Nanobody variants against a bacterial ABM domain-containing protein

The target was a bacterial ABM domain-containing protein: MTTLFVRHDVSDYAAWRKVYDEFRPVQKANGVTAEAVYQATDNPNDVTVTHEFATIEAAQAFGKLEELKAAMRKGGVLGTPTVWFTNKA

The starting nanobody, numbered sequentially along its chain: EVQLVESGGGLVQPGRSLTLSCAASGFTIEYYETGWYRQAPGKQRELVAAIAYGRTKYADSVKGRFTISRDNAKNSIYLQMNSLRPEDTALYYCAAQDFFAPVPDYWGQGTQVTVSS

Here is the predicted structure of the unmutated complex.
Amino acid sequence: MTTLFVRHDVSDYAAWRKVYDEFRPVQKANGVTAEAVYQATDNPNDVTVTHEFATIEAAQAFGKLEELKAAMRKGGVLGTPTVWFTNKA
Amino acid sequence: EVQLVESGGGLVQPGRSLTLSCAASGFTIEYYETGWYRQAPGKQRELVAAIAYGRTKYADSVKGRFTISRDNAKNSIYLQMNSLRPEDTALYYCAAQDFFAPVPDYWGQGTQVTVSS
Repeated sequence: MTTLFVRHDVSDYAAWRKVYDEFRPVQKANGVTAEAVYQATDNPNDVTVTHEFATIEAAQAFGKLEELKAAMRKGGVLGTPTVWFTNKA
Repeated sequence: EVQLVESGGGLVQPGRSLTLSCAASGFTIEYYETGWYRQAPGKQRELVAAIAYGRTKYADSVKGRFTISRDNAKNSIYLQMNSLRPEDTALYYCAAQDFFAPVPDYWGQGTQVTVSS
């Protein structure tokens, strides 16, 4: 089981969350088995997202989707996201 | 096919300005961290400037003198280089990096900038 972590700033959380929620069917269609959204305690626009996958290959393929990149732009993501892949220990 | 094509290099005197251009084809430049790297003879390639989703980064050595910009309609990035110094002499490369990759995926062939009296 692989969990993809993505942390980035957003210009406005509420606007970002609306786009994130609209994107959820695409997540499921592309192998996301569970997801969660976290806000930094000192900055609600500093957002960390987790996406679980059955395999690292599925997680890597999801990260390559142009639809994901377009959703990030539409959602007001700022700067280069911090991204890392993990295995459940 | 993915291509990055640089232009705008040349020979200029110290203190003058140049604008580099990089046109991308085969992908949407807006969705990548894109930017400029340079390599001087005998030196390692170094990041000069990058842009991603409305934010920019600069090497300390060029901050305040160089400005990166992006024109999404032309699928291009630019580097405005002001107050050029001999130390800026290098081969300048355009590069694009998928946010989910550890290093840039795509590189241009480079354009030479020479700053000399």

All structures and binding effects described here were computed, and none were measured.

The first variant changed binder tyrosine 53 to aspartate in CDR2. The tyrosine had rested against target Met72, Arg73, Val77, Leu78 and Gly79, with hydrogen bonds to the backbones of Lys69 and Gly79. The mutation was predicted to be very harmful. No reliable complex emerged, probably because a small charged group suited this largely nonpolar patch poorly. The starting design remained the template, meaning the best design so far.

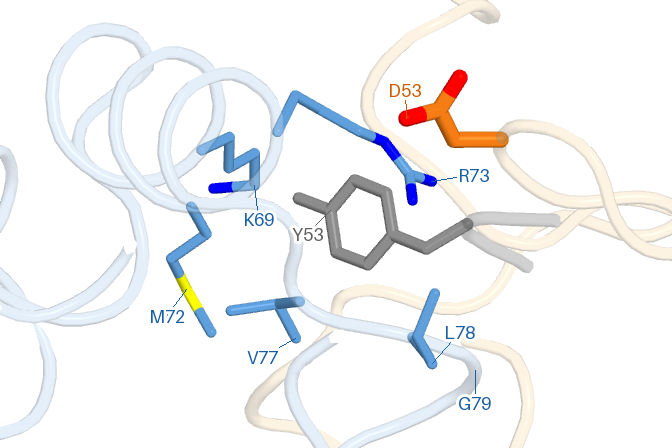
Tyrosine 53 to aspartate, with the old side chain gray, the new one orange, and target Lys69, Met72, Arg73 and Val77 to Gly79 blue. These views use one predicted model apiece and draw its polar contacts as dashes; the text counts only contacts that most of the models share.

In CDR1, binder glutamate 30, which formed a salt bridge with target Arg73, was changed to tyrosine. This was predicted to be strongly harmful. The nanobody could not be placed with confidence, which suggested that the charge pair helped anchor it.

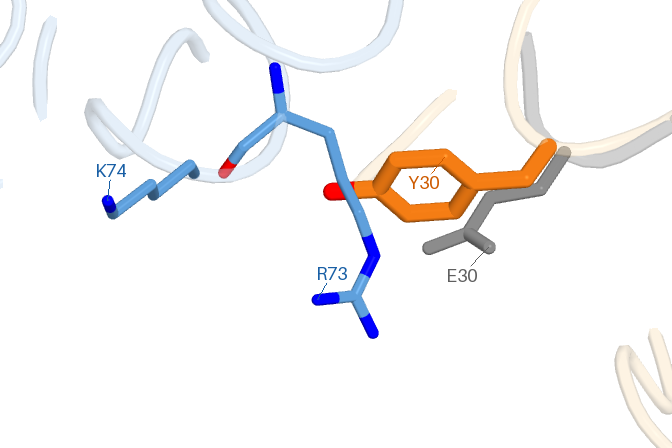
Glutamate 30 to tyrosine, overlaid on the template's pose, with target Arg73 and Lys74.

Changing binder tyrosine 53 to phenylalanine removed the hydroxyl from a residue that had hydrogen bonded to the target's Lys69 backbone. The mutation was predicted to be helpful, and this variant became the template. That bond disappeared, but the ring kept its packing, the backbone bond to target Gly79 survived, and binder Phe100 gained contact with target Lys69. Perhaps the hydroxyl had cost more to bury than its hydrogen bond repaid.

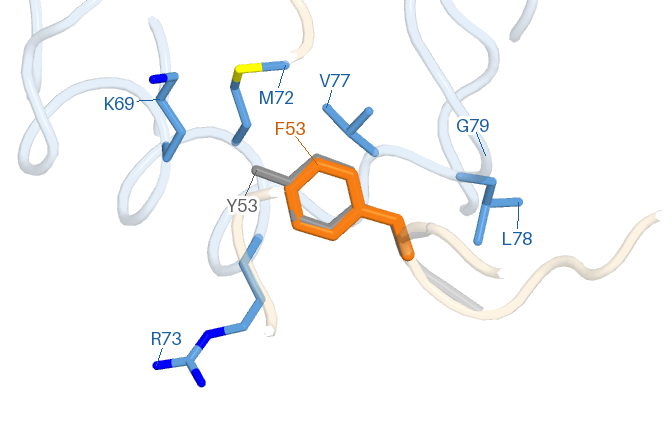
Tyrosine 53 to phenylalanine among target Lys69, Met72, Arg73 and Val77 to Gly79.

Next came binder arginine 55 to lysine in CDR2. The arginine had lain along target Leu78 and Gly79 and formed a salt bridge with Asp9. The swap was predicted to be harmless but brought no gain, so the template kept arginine. Lysine held on to Leu78 and Gly79 while losing Asp9, so a long, positive side chain apparently sufficed without a direct salt bridge.

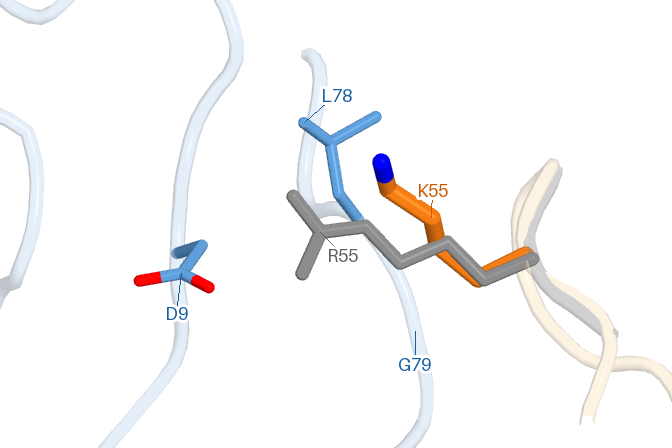
Arginine 55 to lysine beside target Asp9, Leu78 and Gly79.

In CDR3, binder phenylalanine 100 was changed to isoleucine. Its ring had touched target Leu4, Val6, Gly63, Leu68, Lys69 and Val83. The change was predicted to be neutral and was not kept. Isoleucine sat against target Gln60, Gly63, Lys64 and Val83, while binder Tyr32 and Phe99 picked up target Lys69. This repacking may have offset the contacts lost with the ring.

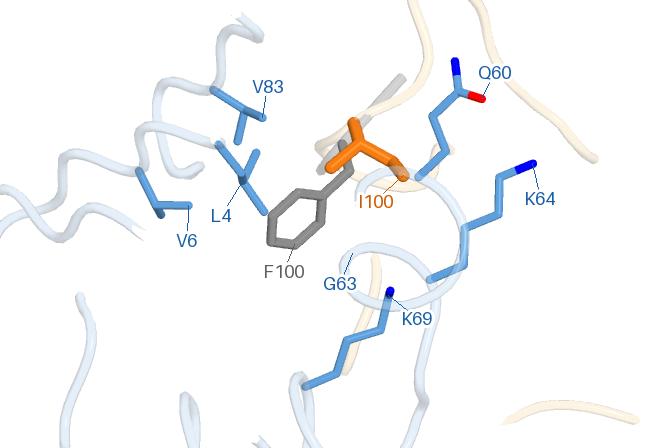
Phenylalanine 100 to isoleucine with target Leu4, Val6, Gln60, Gly63, Lys64, Lys69 and Val83.

Binder valine 103, a CDR3 residue with no lasting target contact, was changed to glutamate. Predicted to be helpful, the mutation joined Phe53 in the template. Glutamate made no steady contact either, although binder Phe99 now reached target Lys69. An effect on loop shape or longer-range electrostatics was possible, but the contacts did not settle the reason.

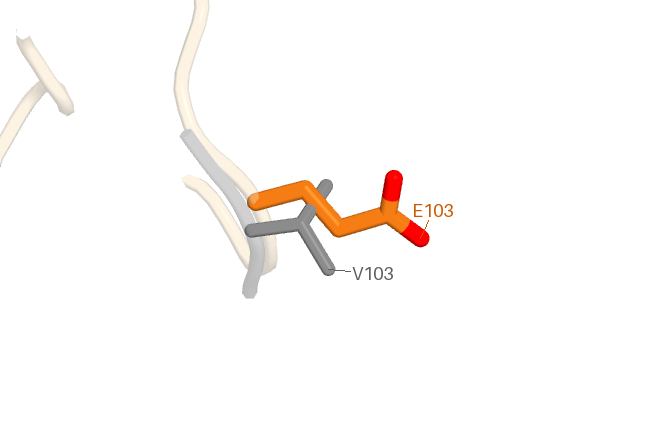
Valine 103 to glutamate, with no target residue near enough to draw.

Another CDR3 variant changed binder glutamine 97 to arginine. The glutamine had no consistent partner on the target. This mutation was predicted to be helpful and was carried forward with Phe53 and Glu103. Arginine only grazed target Thr80, too little to explain the gain, so it may have acted through the conformation of the loop.

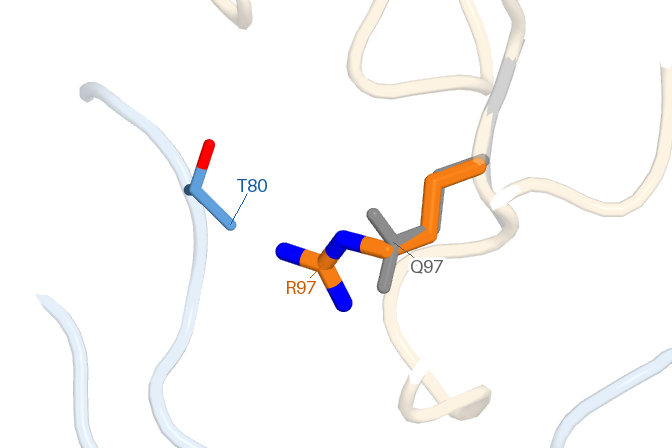
Glutamine 97 to arginine near target Thr80.

On that template, binder glutamate 30 was changed to methionine, replacing the acidic partner of target Arg73 with a neutral chain of similar length. The predicted effect was very harmful. No dependable binding pose remained, and since methionine could have supplied reach and flexibility, the missing charge was the likely cause.

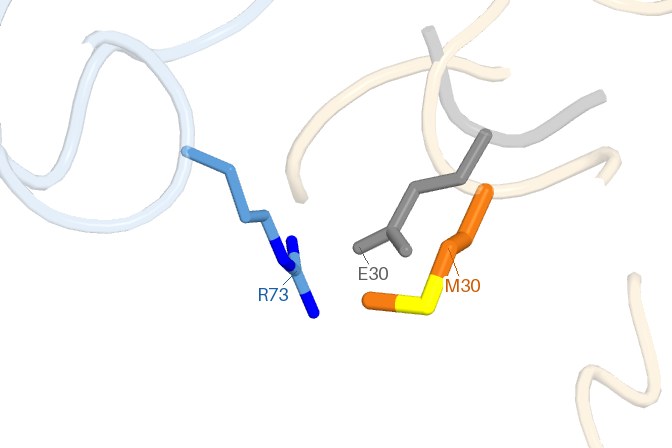
Glutamate 30 to methionine beside target Arg73.

Binder phenylalanine 53, nestled against target Met72, Arg73 and Val77 to Gly79, was then changed to leucine. This was predicted to be harmful. Leucine kept the backbone bond to Gly79 but no longer reached Met72, which binder Phe99 and Phe100 touched instead. Binder Tyr31 also lost its packing against target Arg73. The smaller side chain seemed to fill the site less well than a ring.

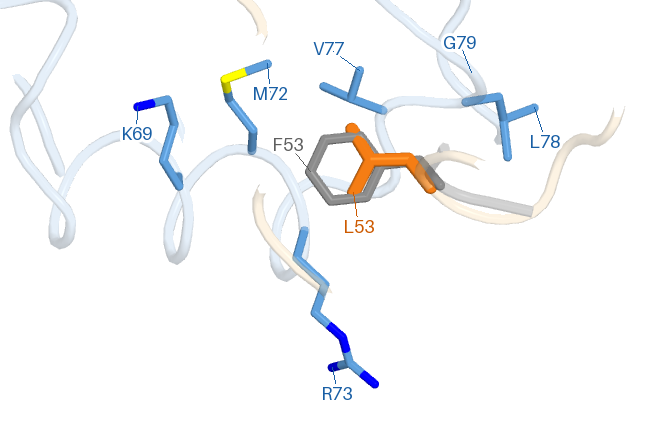
Phenylalanine 53 to leucine among target Lys69, Met72, Arg73 and Val77 to Gly79.

Changing binder arginine 55 to methionine put an uncharged chain where arginine had met target Asp9, Leu78 and Gly79. The mutation was predicted to be harmful. Methionine retained Leu78 and Gly79 and lost Asp9, just as lysine had. Because lysine was tolerated, positive charge near Asp9 probably mattered even without direct contact.

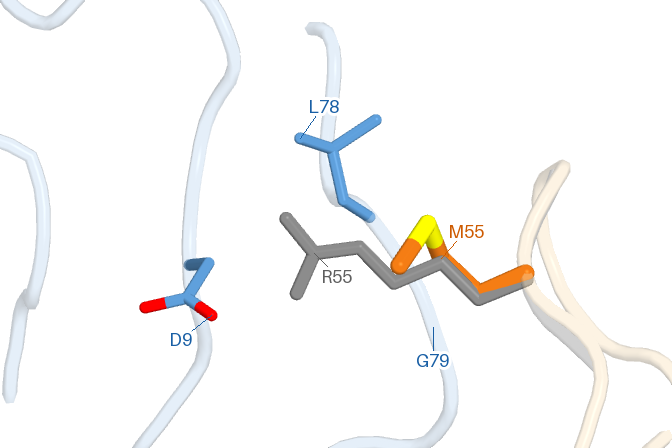
Arginine 55 to methionine beside target Asp9, Leu78 and Gly79.

The same binder arginine 55, with its salt bridge and its packing along the target loop, was next changed to serine. The prediction was strongly harmful. Serine hydrogen bonded to the backbone of target Gly79, but the arginine's interactions were gone, as was the backbone bond between binder Phe53 and that glycine. A long side chain here may have helped hold the two backbones together.

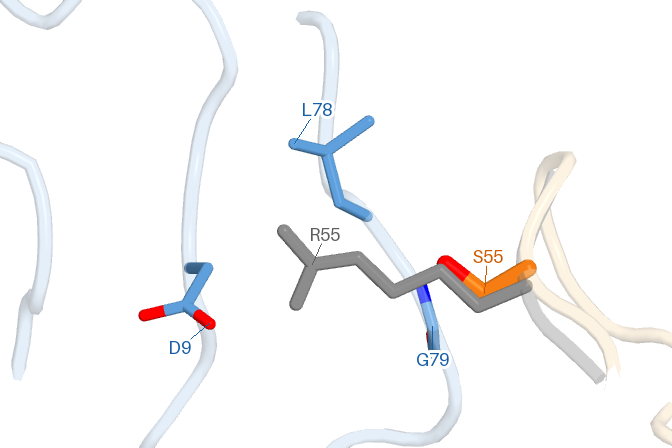
Arginine 55 to serine with target Asp9, Leu78 and Gly79.

Binder glutamate 30 to tyrosine came up again, now alongside Phe53, Arg97 and Glu103, with the glutamate still paired to target Arg73. It was again predicted to be very harmful and gave no trustworthy pose. The gains elsewhere apparently could not make up for the salt bridge.

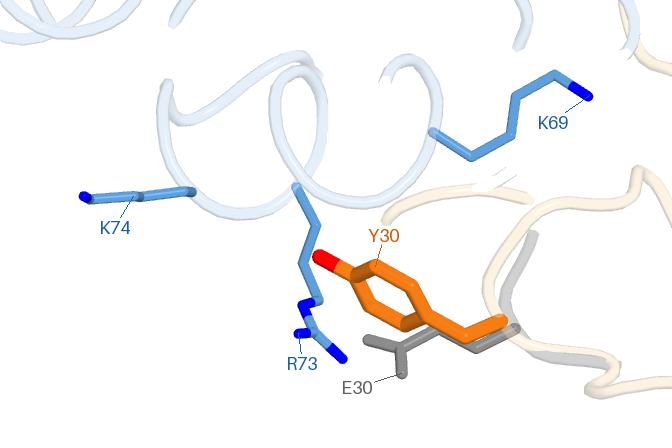
Glutamate 30 to tyrosine, overlaid on the template's pose, with target Lys69, Arg73 and Lys74.

Its CDR1 neighbor, binder tyrosine 31, was changed to glutamine. In the template, the tyrosine lay across Glu66, Lys69, Ala70 and Arg73 on a target helix and hydrogen bonded to Arg73. This variant was predicted to be severely harmful. Glutamine touched only Lys69, and binder Phe99 and Phe100 both lost contact with that target residue. The broad ring probably covered the helix and steadied the nearby interface in a way that a narrow polar chain could not.

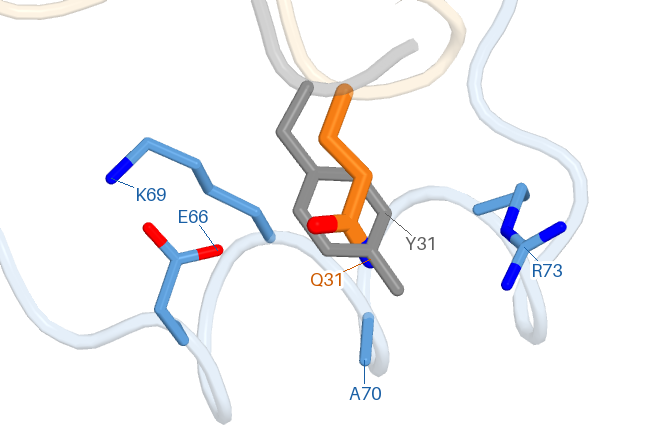
Tyrosine 31 to glutamine with target Glu66, Lys69, Ala70 and Arg73.

In CDR2, binder alanine 52 was changed to serine. Alanine had sat against target Gly79 and Thr80, bonding backbone to backbone with Gly79. The mutation was predicted to be harmless, with no advantage, and was not adopted. Serine kept that bond and added hydrogen bonds to Thr80, including its backbone. These may only have repaid the cost of taking a hydroxyl out of water.

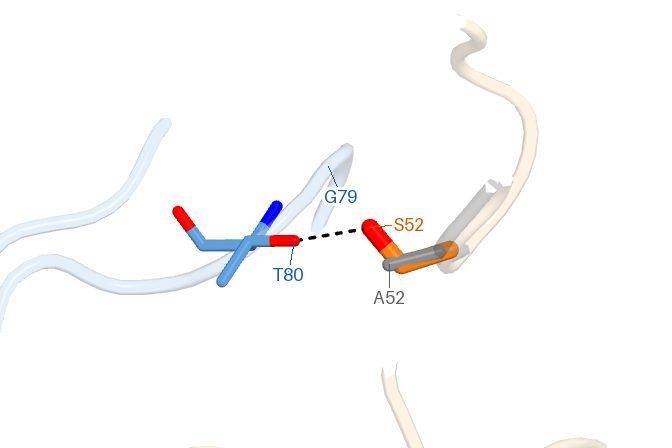
Alanine 52 to serine beside target Gly79 and Thr80.

Binder arginine 55 to leucine placed a branched hydrophobic residue at the position that had contacted target Asp9, Leu78 and Gly79. It was predicted to be harmful. Like methionine, leucine preserved the loop contacts but offered nothing to Asp9, consistent with packing doing only part of this position's job.

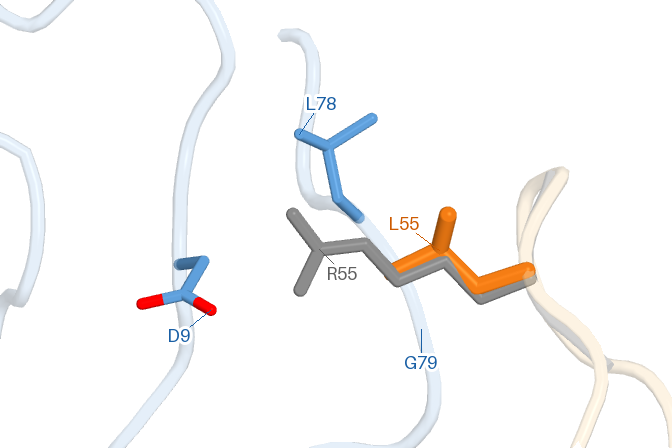
Arginine 55 to leucine near target Asp9, Leu78 and Gly79.

Binder alanine 52 to lysine exchanged the methyl group next to target Gly79 and Thr80 for a long, charged chain. The change was predicted to be very harmful, and no convincing complex was obtained. With the two backbones so close, there was probably room for alanine or serine but not for lysine.

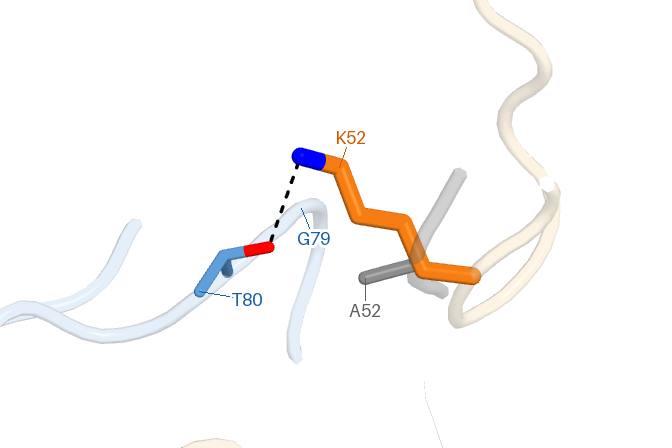
Alanine 52 to lysine with target Gly79 and Thr80.

Binder phenylalanine 53, whose ring spanned from target Met72 and Arg73 to the Val77 to Gly79 loop, was changed to isoleucine. A strongly harmful effect was predicted. Unlike leucine, isoleucine left the binding pose uncertain. Its branch next to the backbone may have disturbed the pairing with Gly79, compounding the loss of the ring.

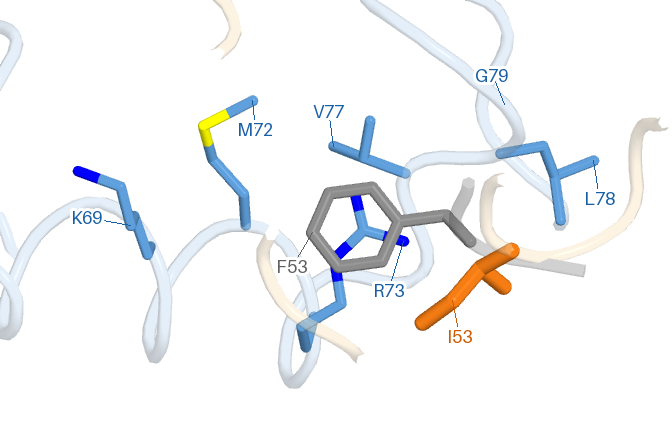
Phenylalanine 53 to isoleucine among target Lys69, Met72, Arg73 and Val77 to Gly79.

Binder arginine 97, which only brushed target Thr80, was changed to isoleucine. This was predicted to be very harmful. Isoleucine had no stable target contact, and target Lys69 lost binder Phe99 and Phe100 while gaining binder Tyr32. Together with arginine's advantage over glutamine, this suggested an indirect role in positioning CDR3, though the mechanism remained unclear.

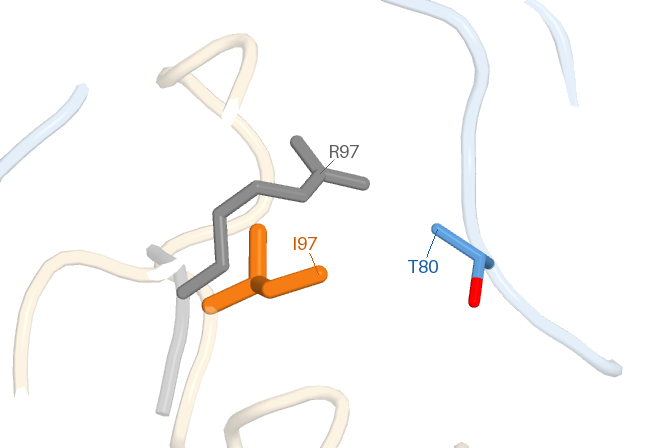
Arginine 97 to isoleucine near target Thr80.

The best design overall combined tyrosine 53 to phenylalanine, glutamine 97 to arginine and valine 103 to glutamate. It was predicted to be far better than the start, with a confidently modelled interface.

Its sequence was: EVQLVESGGGLVQPGRSLTLSCAASGFTIEYYETGWYRQAPGKQRELVAAIAFGRTKYADSVKGRFTISRDNAKNSIYLQMNSLRPEDTALYYCAARDFFAPEPDYWGQGTQVTVSS

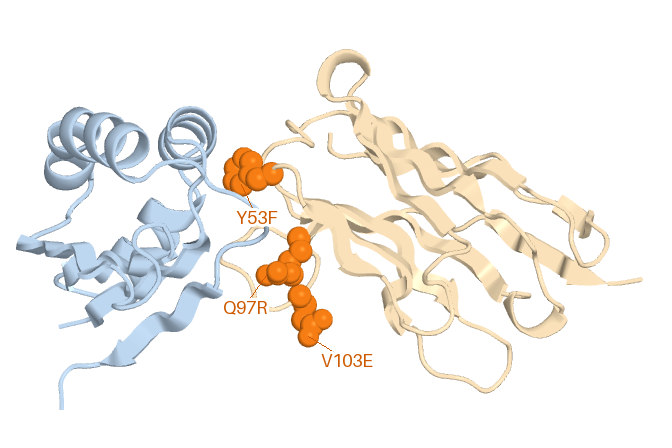
The final complex, with the target pale blue, the binder pale orange and the side chains that differ from the start as orange spheres.

Against this target, the predictions favored a binder that gripped both the helix around Lys69 and Arg73 and the loop from Val77 to Pro81. On the helix side, they called for glutamate at binder position 30 to pair with target Arg73, and tyrosine at 31 to cover the surface beside it. Along the loop, they favored a small residue at binder position 52, phenylalanine at 53, and a long, positive side chain at 55, with the backbone bonds to target Gly79 intact.

In the binder's CDR3, position 100 accepted either phenylalanine or isoleucine, while arginine at 97 and glutamate at 103 were preferred despite little or no direct contact. Binder Glu33, Asp98 and Phe99 also met the target, but were never varied. The changes to avoid, by these predictions, were removing the charge at binder position 30 or 55, giving up the ring at 31 or 53, crowding 52, shortening 55 to serine, and putting isoleucine at 97.